# Editing a minibinder against a sigma-70 factor

The target is an RNA polymerase sigma-70 factor (Sigma-E family) from Kineococcus aurantiacus.

Target sequence: MAWKGPQLMRLAQMLLRDEHQAQDVVQDVLAACVAKWSRIQALEDPSAYLNRMLVNAVSTSRRRPWRREHTADPADLPEQTLGDPAGPHAERARMLALLQRLPDKQRMAVVLRIYEDLPDAEIADLMNCSMVTVRSNVHRGLATLRRLLAEEDPHRA

Starting binder: MKKLREFFKKNPKAKIYFFQYQLFALVNPKLRKGLKEIYKEVEKMSDEEIEKYLKEEFEEFKKLLK

The predicted pose of the binder on its target:
């Protein structure tokens, strides 16, 4: 169970703007899985199942206004920006900052399509929208990311 | 793609680096070409070969971002 926490946390960080909200959503998903852990481990793709639960939890969390913002204020800084020990910190932080500039639905659609490599039909089901809406959100999200990246790195060649 | 997806199930840290690569390939022709070659080449590789190949590509990626 705990061995999936870091993977879920990485996905949650891409989908949510608030690090503490991401931690809470991951904890909620893991807690919900305790009773059915043996069944989840027996699945062909336990990671896909957990990621699906996370996306559902993220969607629910977005409907709850402001509660996590108050909780996050005092403890916000030490872990989110300074406690990222893995690899190229500047490149990862840059990626997360870019994703955070997308509207929530566009960010979720891009992350699910590109990072999770999910089919449009599955994304539509997770996001409770049509496949046309998924494609639109992906298209607009990628167009925005392309523009933002071009402003930072306008073809070094 | 299927083989790379299976690799990332076993190597989740590499998945985040690959996502970064994919995003910057939106605006960098060298990375875009590298991305196409990654998809082509990994279908022929073992997990160990994929790991080595991606590590080399990610090091080139870091140099291009400088």
């Amino acid at each position: 169970m705990a061995w999936k926490g870091p993977q879920l946390m990485r996905l949650a960080q891409m989908l949510l703007r608030d690090e503490h909200q991401a931690q809470d959503v991951v904890q909620d998903v893991l807690a919900a899985c305790v009773a059915k852990w043996s069944r989840i481990q027996a699945l062909e793709d336990p990671s896909a199942y957990l990621n699906r639960m996370l996306v559902n939890a993220v969607s629910t969390s977005r409907r709850r206004p402001w509660r996590r913002e108050h909780t996050a204020d005092p403890a916000d800084l030490p872990e989110q920006t300074l406690g990222d020990p893995a690899g190229p910190h500047a490149e990862r932080a840059r990626m997360l900052a870019l994703l955070q500039r997308l509207p929530d639905k566009q960010r979720m659609a891009v992350v699910l399509r590109i990072y999770e490599d999910l089919p449009d039909a599955e994304i539509a089901d997770l996001m409770n929208c049509s496949m046309v809406t998924v494609r639109s959100n992906v298209h607009r999200g990628l167009a925005t990311l392309r523009r933002l990246l071009a402003e930072e790195d306008p073809h070094r060649a | 793609m299927k083989k790379l997806r299976e690799f990332f199930k076993k190597n989740p840290k590499a998945k985040i680096y690959f996502f970064q690569y994919q995003l910057f390939a939106l605006v960098n022709p060298k990375l875009r070409k590298g991305l196409k070659e990654i998809y082509k080449e990994v279908e022929k590789m073992s997990d160990e070969e994929i790991e080595k190949y991606l590590k080399e590509e990610f090091e080139e990626f870091k140099k291009l971002l400088k």

All structures and outcomes here are computed predictions, with no binding measurements behind them.

## Candidate 1

The edits are R5K, K15R and Q22I. Binder R5 (helix 1) forms a salt bridge with target D117. On helix 2, K15 pairs with target E116 and rests on Y115, while Q22 touches I114. How does predicted binding compare with that of the parent, the best design so far?

Result: It is far weaker, and no reliable pose emerges. Both positive charges survive, so side-chain shape may matter, though the edits cannot be separated.

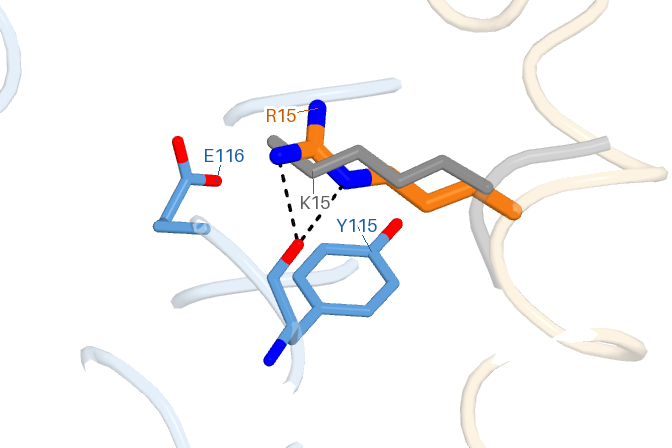
K15R beside target Y115 and E116, with the old side chain gray, the new one orange and target residues blue. Only one of the repeated predictions is pictured each time, with dashes for its possible hydrogen bonds; a bond that most other predictions lack is treated as absent in the text.

## Candidate 2

R5M replaces the partner of target D117, and Q22I again alters the contact with target I114. What is the predicted verdict?

Result: Strongly unfavorable, with no dependable pose. Methionine cannot form a salt bridge, but Q22I, shared with candidate 1, is equally suspect.

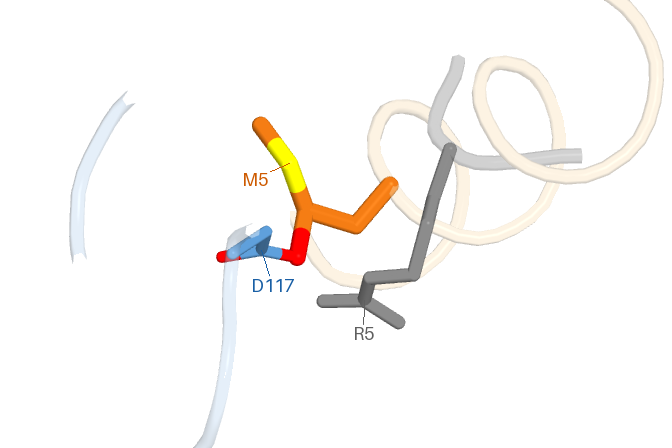
R5M beside target D117.

## Candidate 3

L23I changes a helix 2 residue lying against target M95. E59A and K62H change helix 4 residues with no steady target contact. Do they raise predicted binding?

Result: They do, and this becomes the parent. H62 packs against target E91 and hydrogen-bonds to it, a plausible source of the gain. I23 only grazes target L145 and L149, and A59 makes no lasting contact. Binder L26 gains target L149, while V27 loses target A150.

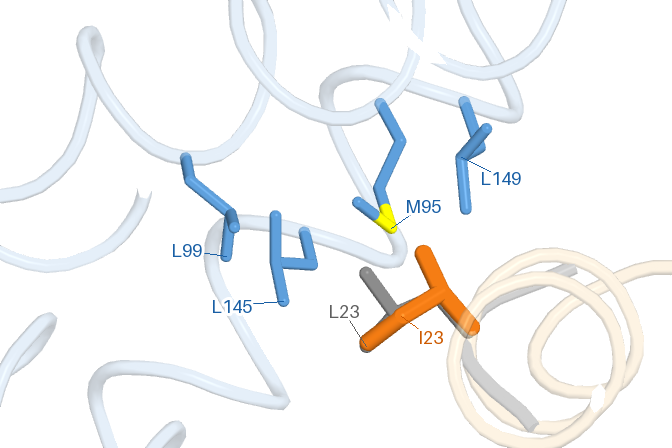
L23I among target M95, L99, L145 and L149.

## Candidate 4

I16Q and V27T both lie on helix 2. I16 touches target R10, M14, M95 and Y115. V27 touches target R146, L149 and R156, also making a backbone hydrogen bond to R156. Would predicted binding stay the same?

Result: No, it would fall sharply, leaving the pose uncertain. Threonine puts a hydroxyl where a methyl was, which may suit target L149 poorly, but neither edit is tested alone.

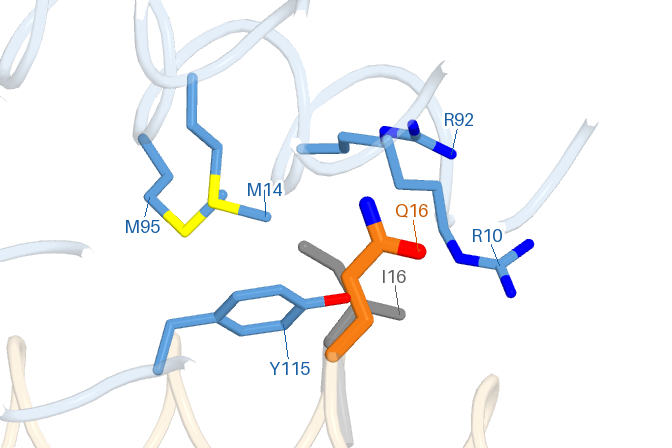
I16Q laid onto the parent's pose, near target R10, M14, R92, M95 and Y115.

## Candidate 5

The edits are R5H, F19V and L65Y. R5 pairs with target D117, F19 (helix 2) nestles among target M14, M95, L99, I114 and Y115, and L65 (helix 4) touches target E91. Is the prediction better, worse or a tie?

Result: Much worse, without a trustworthy pose. Valine probably underfills the hydrophobic pocket, and mostly neutral histidine is a poor substitute for arginine.

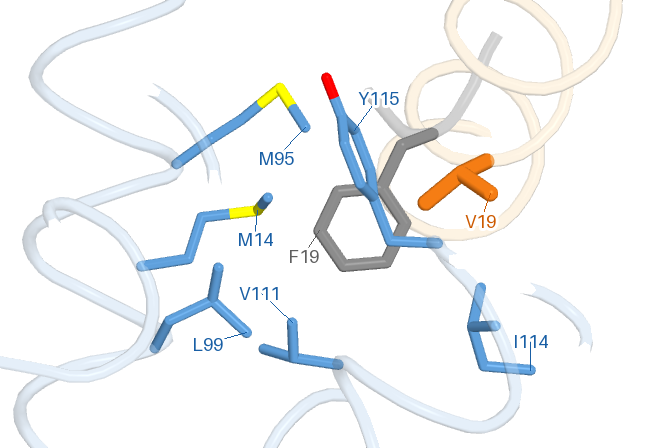
F19V among target M14, M95, L99, V111, I114 and Y115.

## Candidate 6

I16Y, F19V and F24K change helix 2. I16 and F19 share target M14, M95 and Y115, while F24 lies on target R94 and L149. Do they make a better or a worse predicted binder?

Result: A far worse one, with no clear placement. Besides shrinking F19, the edits bring a positive charge toward target R94, and either change could be costly.

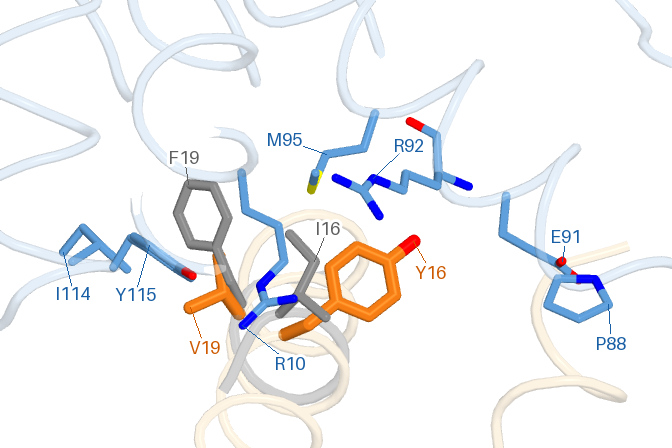
F19V and I16Y laid onto the parent's pose, near target R10, R92, M95, I114 and Y115.

## Candidate 7

R5N, F19N and Q20W replace the partner of target D117, the pocket phenylalanine and a helix 2 contact with target M95. How does modelled binding compare with the parent's?

Result: It is much weaker, and the pose is unresolved. Small, polar asparagine seems ill suited to a greasy pocket, though the lost charge or bulky tryptophan may contribute.

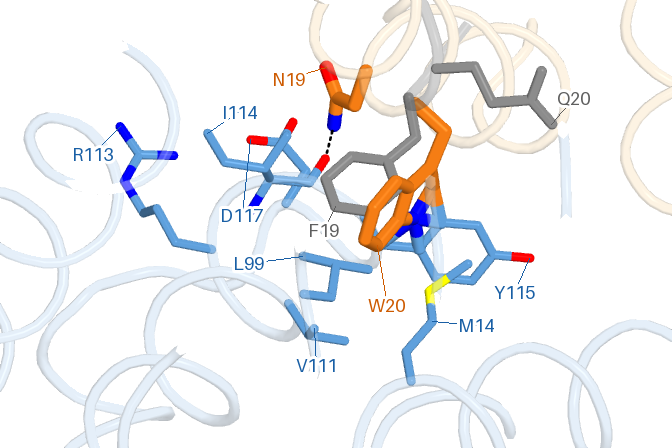
F19N and Q20W with target M14, L99, V111, I114 and Y115.

## Candidate 8

The edits are K15N, Q22L and L65K. K15 contacts target Y115 and E116, Q22 target I114, and L65 target E91. What is the computed verdict?

Result: Very unfavorable, with no convincing pose. Asparagine lacks the reach and charge to pair with target E116, which is one possible cause.

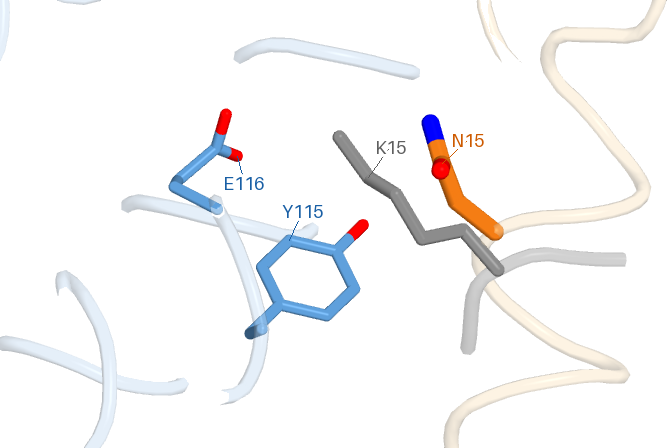
K15N laid onto the parent's pose, beside target Y115 and E116.

## Candidate 9

K13A and Y17N change helix 2 residues that only brush target R10 and P88, respectively. Do they raise predicted binding?

Result: They don't; it is about flat, and the parent stays. A13 still brushes target R10, N17 grazes target R92, and binder K15 adds packing against target E116. Neither old side chain seems to contribute much here.

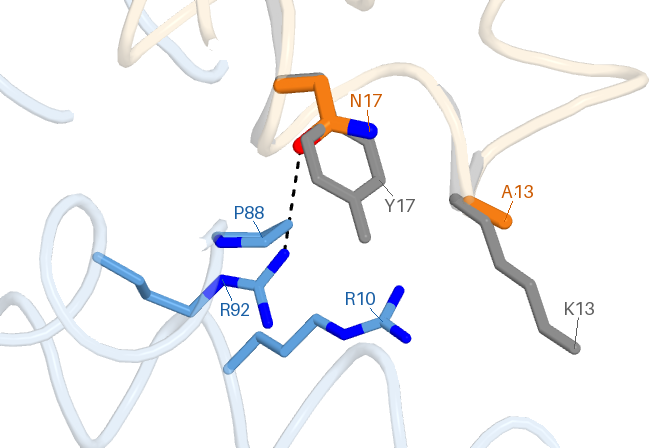
Y17N and K13A near target R10, P88 and R92.

## Candidate 10

F24M replaces the ring against target R94 and L149. N28R changes a loop residue with no steady target contact. Would predicted binding stay the same?

Result: No, it would decrease. M24 keeps only target L149, binder L26 loses that same residue, and R28 sits close to target R156. Thinner packing and repulsion between the arginines are both plausible causes.

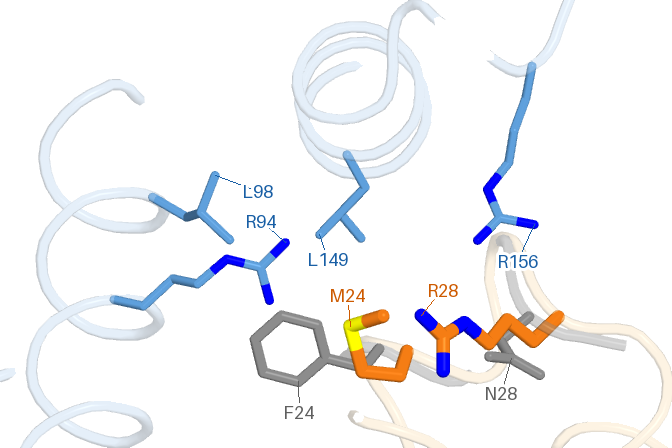
F24M and N28R near target R94, L98, L149 and R156.

## Candidate 11

Q22H alters the contact with target I114, and I23G removes a side chain that grazes target L145 and L149. Is the prediction better, worse or a tie?

Result: Far worse, with no reliable pose. Glycine may destabilize helix 2, and histidine may fit poorly where glutamine sits.

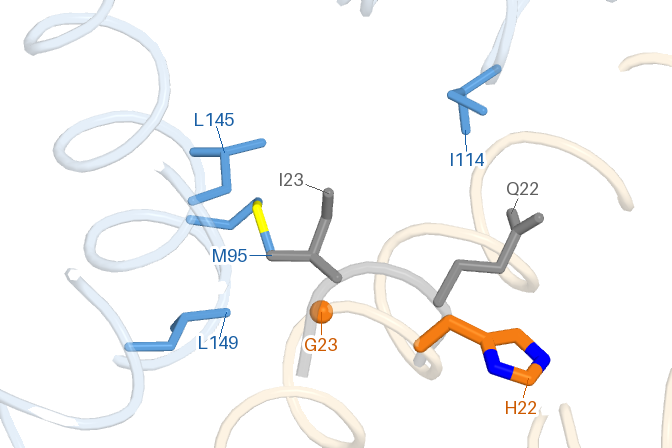
I23G and Q22H near target M95, I114, L145 and L149.

## Candidate 12

Q20R and L65F replace residues touching target M95 and E91, respectively. Do they make a better or a worse predicted binder?

Result: A worse one. R20 packs against target E91 and M95 but forms no salt bridge, while F65 only skims target E91 and R94. The rigid ring may fit less snugly than leucine.

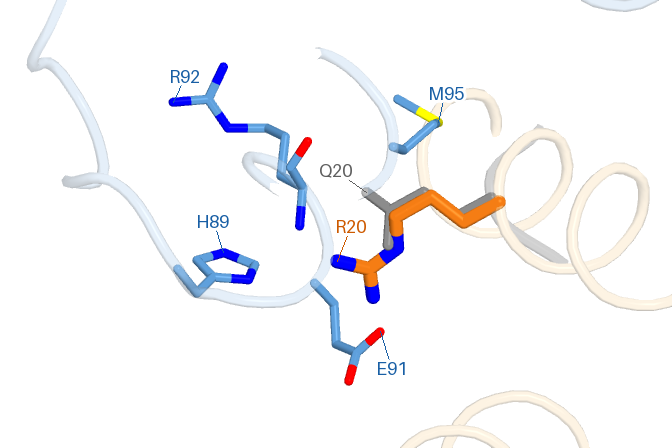
Q20R near target H89, E91, R92 and M95.

## Candidate 13

The edits are K15Y, Q22Y and H62N. K15 pairs with target E116, Q22 touches target I114, and H62 hydrogen-bonds to target E91. How does predicted binding compare with the parent's?

Result: It is far weaker, and placement is uncertain. Tyrosine cannot preserve the salt bridge, and two new rings may crowd this stretch of the target.

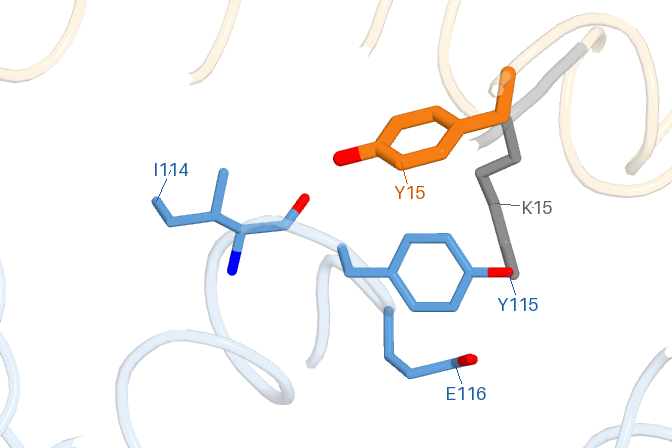
K15Y laid onto the parent's pose, beside target I114, Y115 and E116.

## Candidate 14

The edits are Y17R, Q20T and L35V. Y17 brushes target P88, Q20 rests on target M95, and L35 (helix 3) has no steady target contact. What is the predicted verdict?

Result: Favorable, and this becomes the parent. R17 packs against target P88 and T20 against target E91 and M95, while V35 makes no lasting contact. Binder Y21 now touches and hydrogen-bonds to target E91, and I23 reaches target M95. Compact threonine may let helix 2 settle closer, although no edit is isolated.

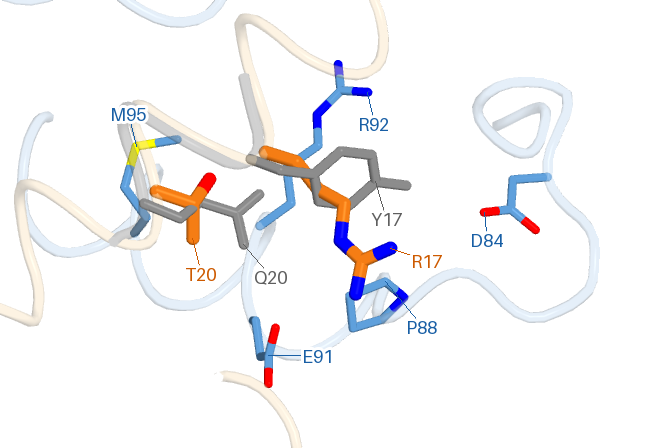
Q20T and Y17R near target D84, P88, E91, R92 and M95.

## Candidate 15

K9H replaces the helix 1 lysine paired with target D45. F19I changes the ring in the pocket around target M95 and Y115. Do they raise predicted binding?

Result: They don't; they lower it greatly, and no dependable pose remains. Isoleucine is hydrophobic but may not fill the ring's space, and histidine probably forfeits the salt bridge.

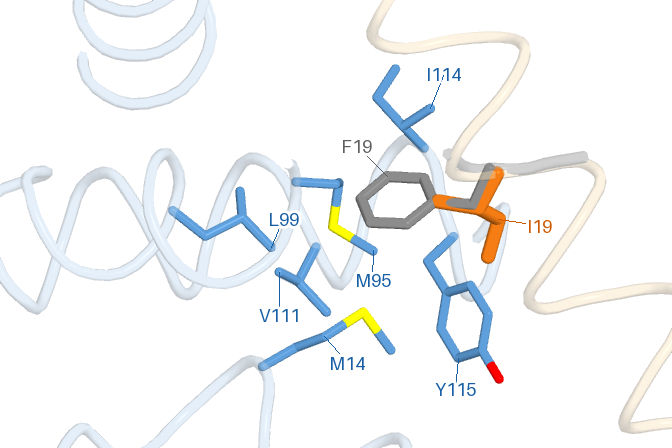
F19I laid onto the parent's pose, among target M14, M95, L99, V111, I114 and Y115.

## Candidate 16

M1P changes the binder's first residue, which has no steady target contact. I16Q changes a residue now touching target R10, R92, M95 and Y115. Would predicted binding stay the same?

Result: No, it would increase, and this becomes the parent. Q16 keeps all four contacts and adds a hydrogen bond to target R92, the likeliest benefit since P1 makes no lasting contact. Binder K13 now packs against target R10, while I23 loses target M95. The loss in candidate 4 may therefore reflect V27T or the different parent.

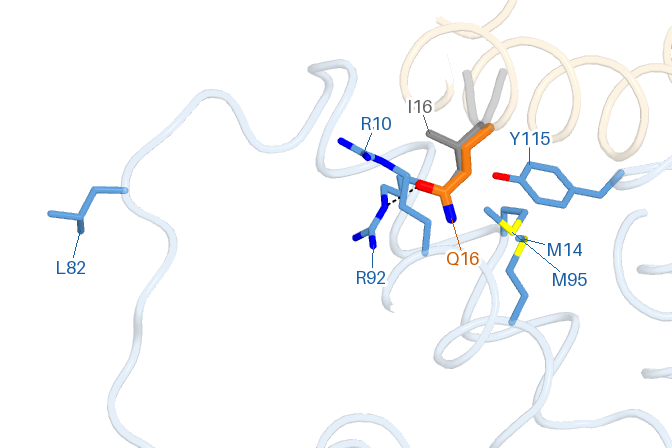
I16Q among target R10, M14, L82, R92, M95 and Y115.

## Candidate 17

R17H, L26K and V27T change helix 2. R17 touches target P88, L26 lies against target L142, L145, R146 and L149, and V27 shares the last two. Is the prediction better, worse or a tie?

Result: Much worse, without a credible pose. Lysine would put a positive charge among leucines and beside an arginine, and V27T is again suspect.

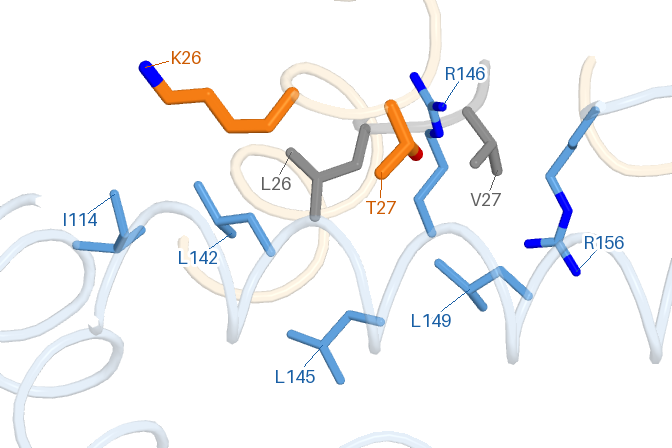
L26K and V27T near target L142, L145, R146, L149 and R156.

## Candidate 18

The edits are R5K, T20L and F24Q. R5 pairs with target D117, T20 touches target E91 and M95, and F24 covers target R94 and L149. Do they make a better or a worse predicted binder?

Result: A far worse one. K5 trades the salt bridge for a hydrogen bond to the backbone of target D117, L20 keeps only target M95, and Q24 just grazes target L149. Binder K13, R17 and H62 lose their packing against target R10, P88 and G87, respectively, suggesting that the whole interface loosens.

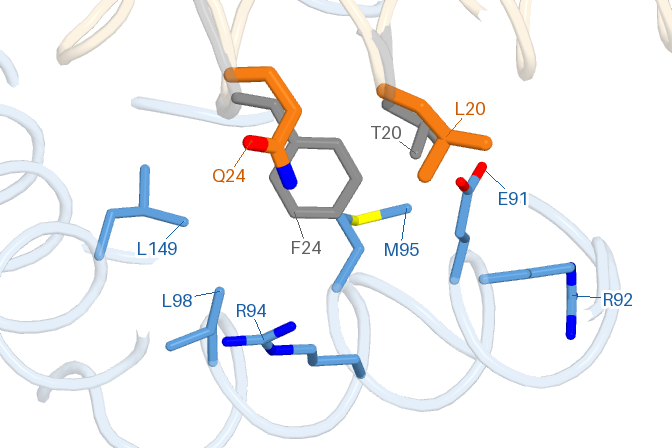
T20L and F24Q near target E91, R94, M95, L98 and L149.

## Candidate 19

The edits are K9H, K15F and L65D. K9 and K15 form salt bridges with target D45 and E116, and L65 rests on target E91. How does predicted binding compare with the parent's?

Result: It is much weaker, with no settled pose. Two salt bridges probably disappear, and the new aspartate may repel target E91.

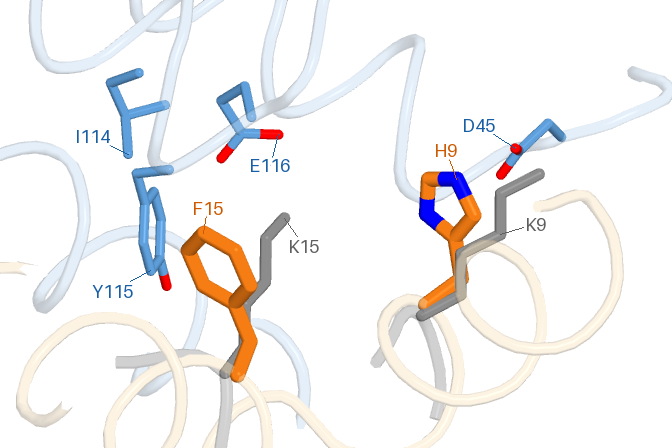
K15F and K9H laid onto the parent's pose, near target D45, I114, Y115 and E116.

## What the target wants

The best design is candidate 16, which carries M1P, I16Q, Y17R, Q20T, L23I, L35V, E59A and K62H. It is predicted to bind far better than the starting binder, with a confidently modelled interface.

Final binder: PKKLREFFKKNPKAKQRFFTYQIFALVNPKLRKGVKEIYKEVEKMSDEEIEKYLKEEFAEFHKLLK

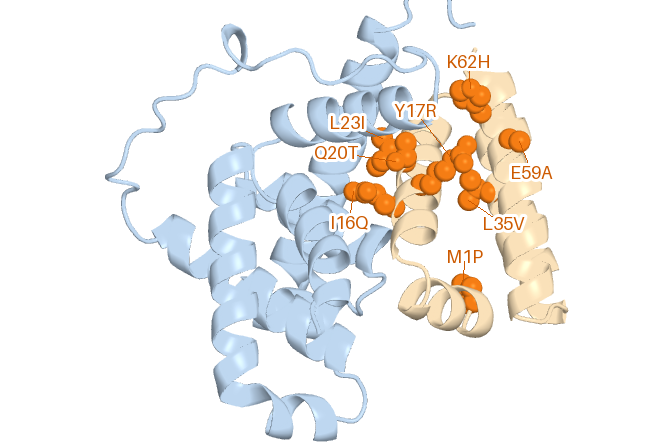
The final complex, with the target pale blue, the binder pale orange and the side chains that differ from the start as orange spheres.

Edits always come in groups here, so individual preferences are inferences. The predictions favor hydrophobic anchors on helix 2: the F19 ring among target M14, M95, L99, I114 and Y115, the F24 ring against target R94 and L149, and L26 and V27 around target R146 and L149. They also favor positive R5, K9 and K15 opposite target D117, D45 and E116.

Nearby, they favor hydrogen-bonding side chains, with Q16 meeting target R92, and Y21 and H62 meeting target E91. Compact T20 and aliphatic L65 also pack against that glutamate. Q22, beside target I114, is best kept, since every candidate replacing it fares far worse.

The predictions argue against shrinking F19, giving up the salt bridges, putting glycine in helix 2, making positions 24, 26 or 27 polar, and placing like charges near target R156 or E91.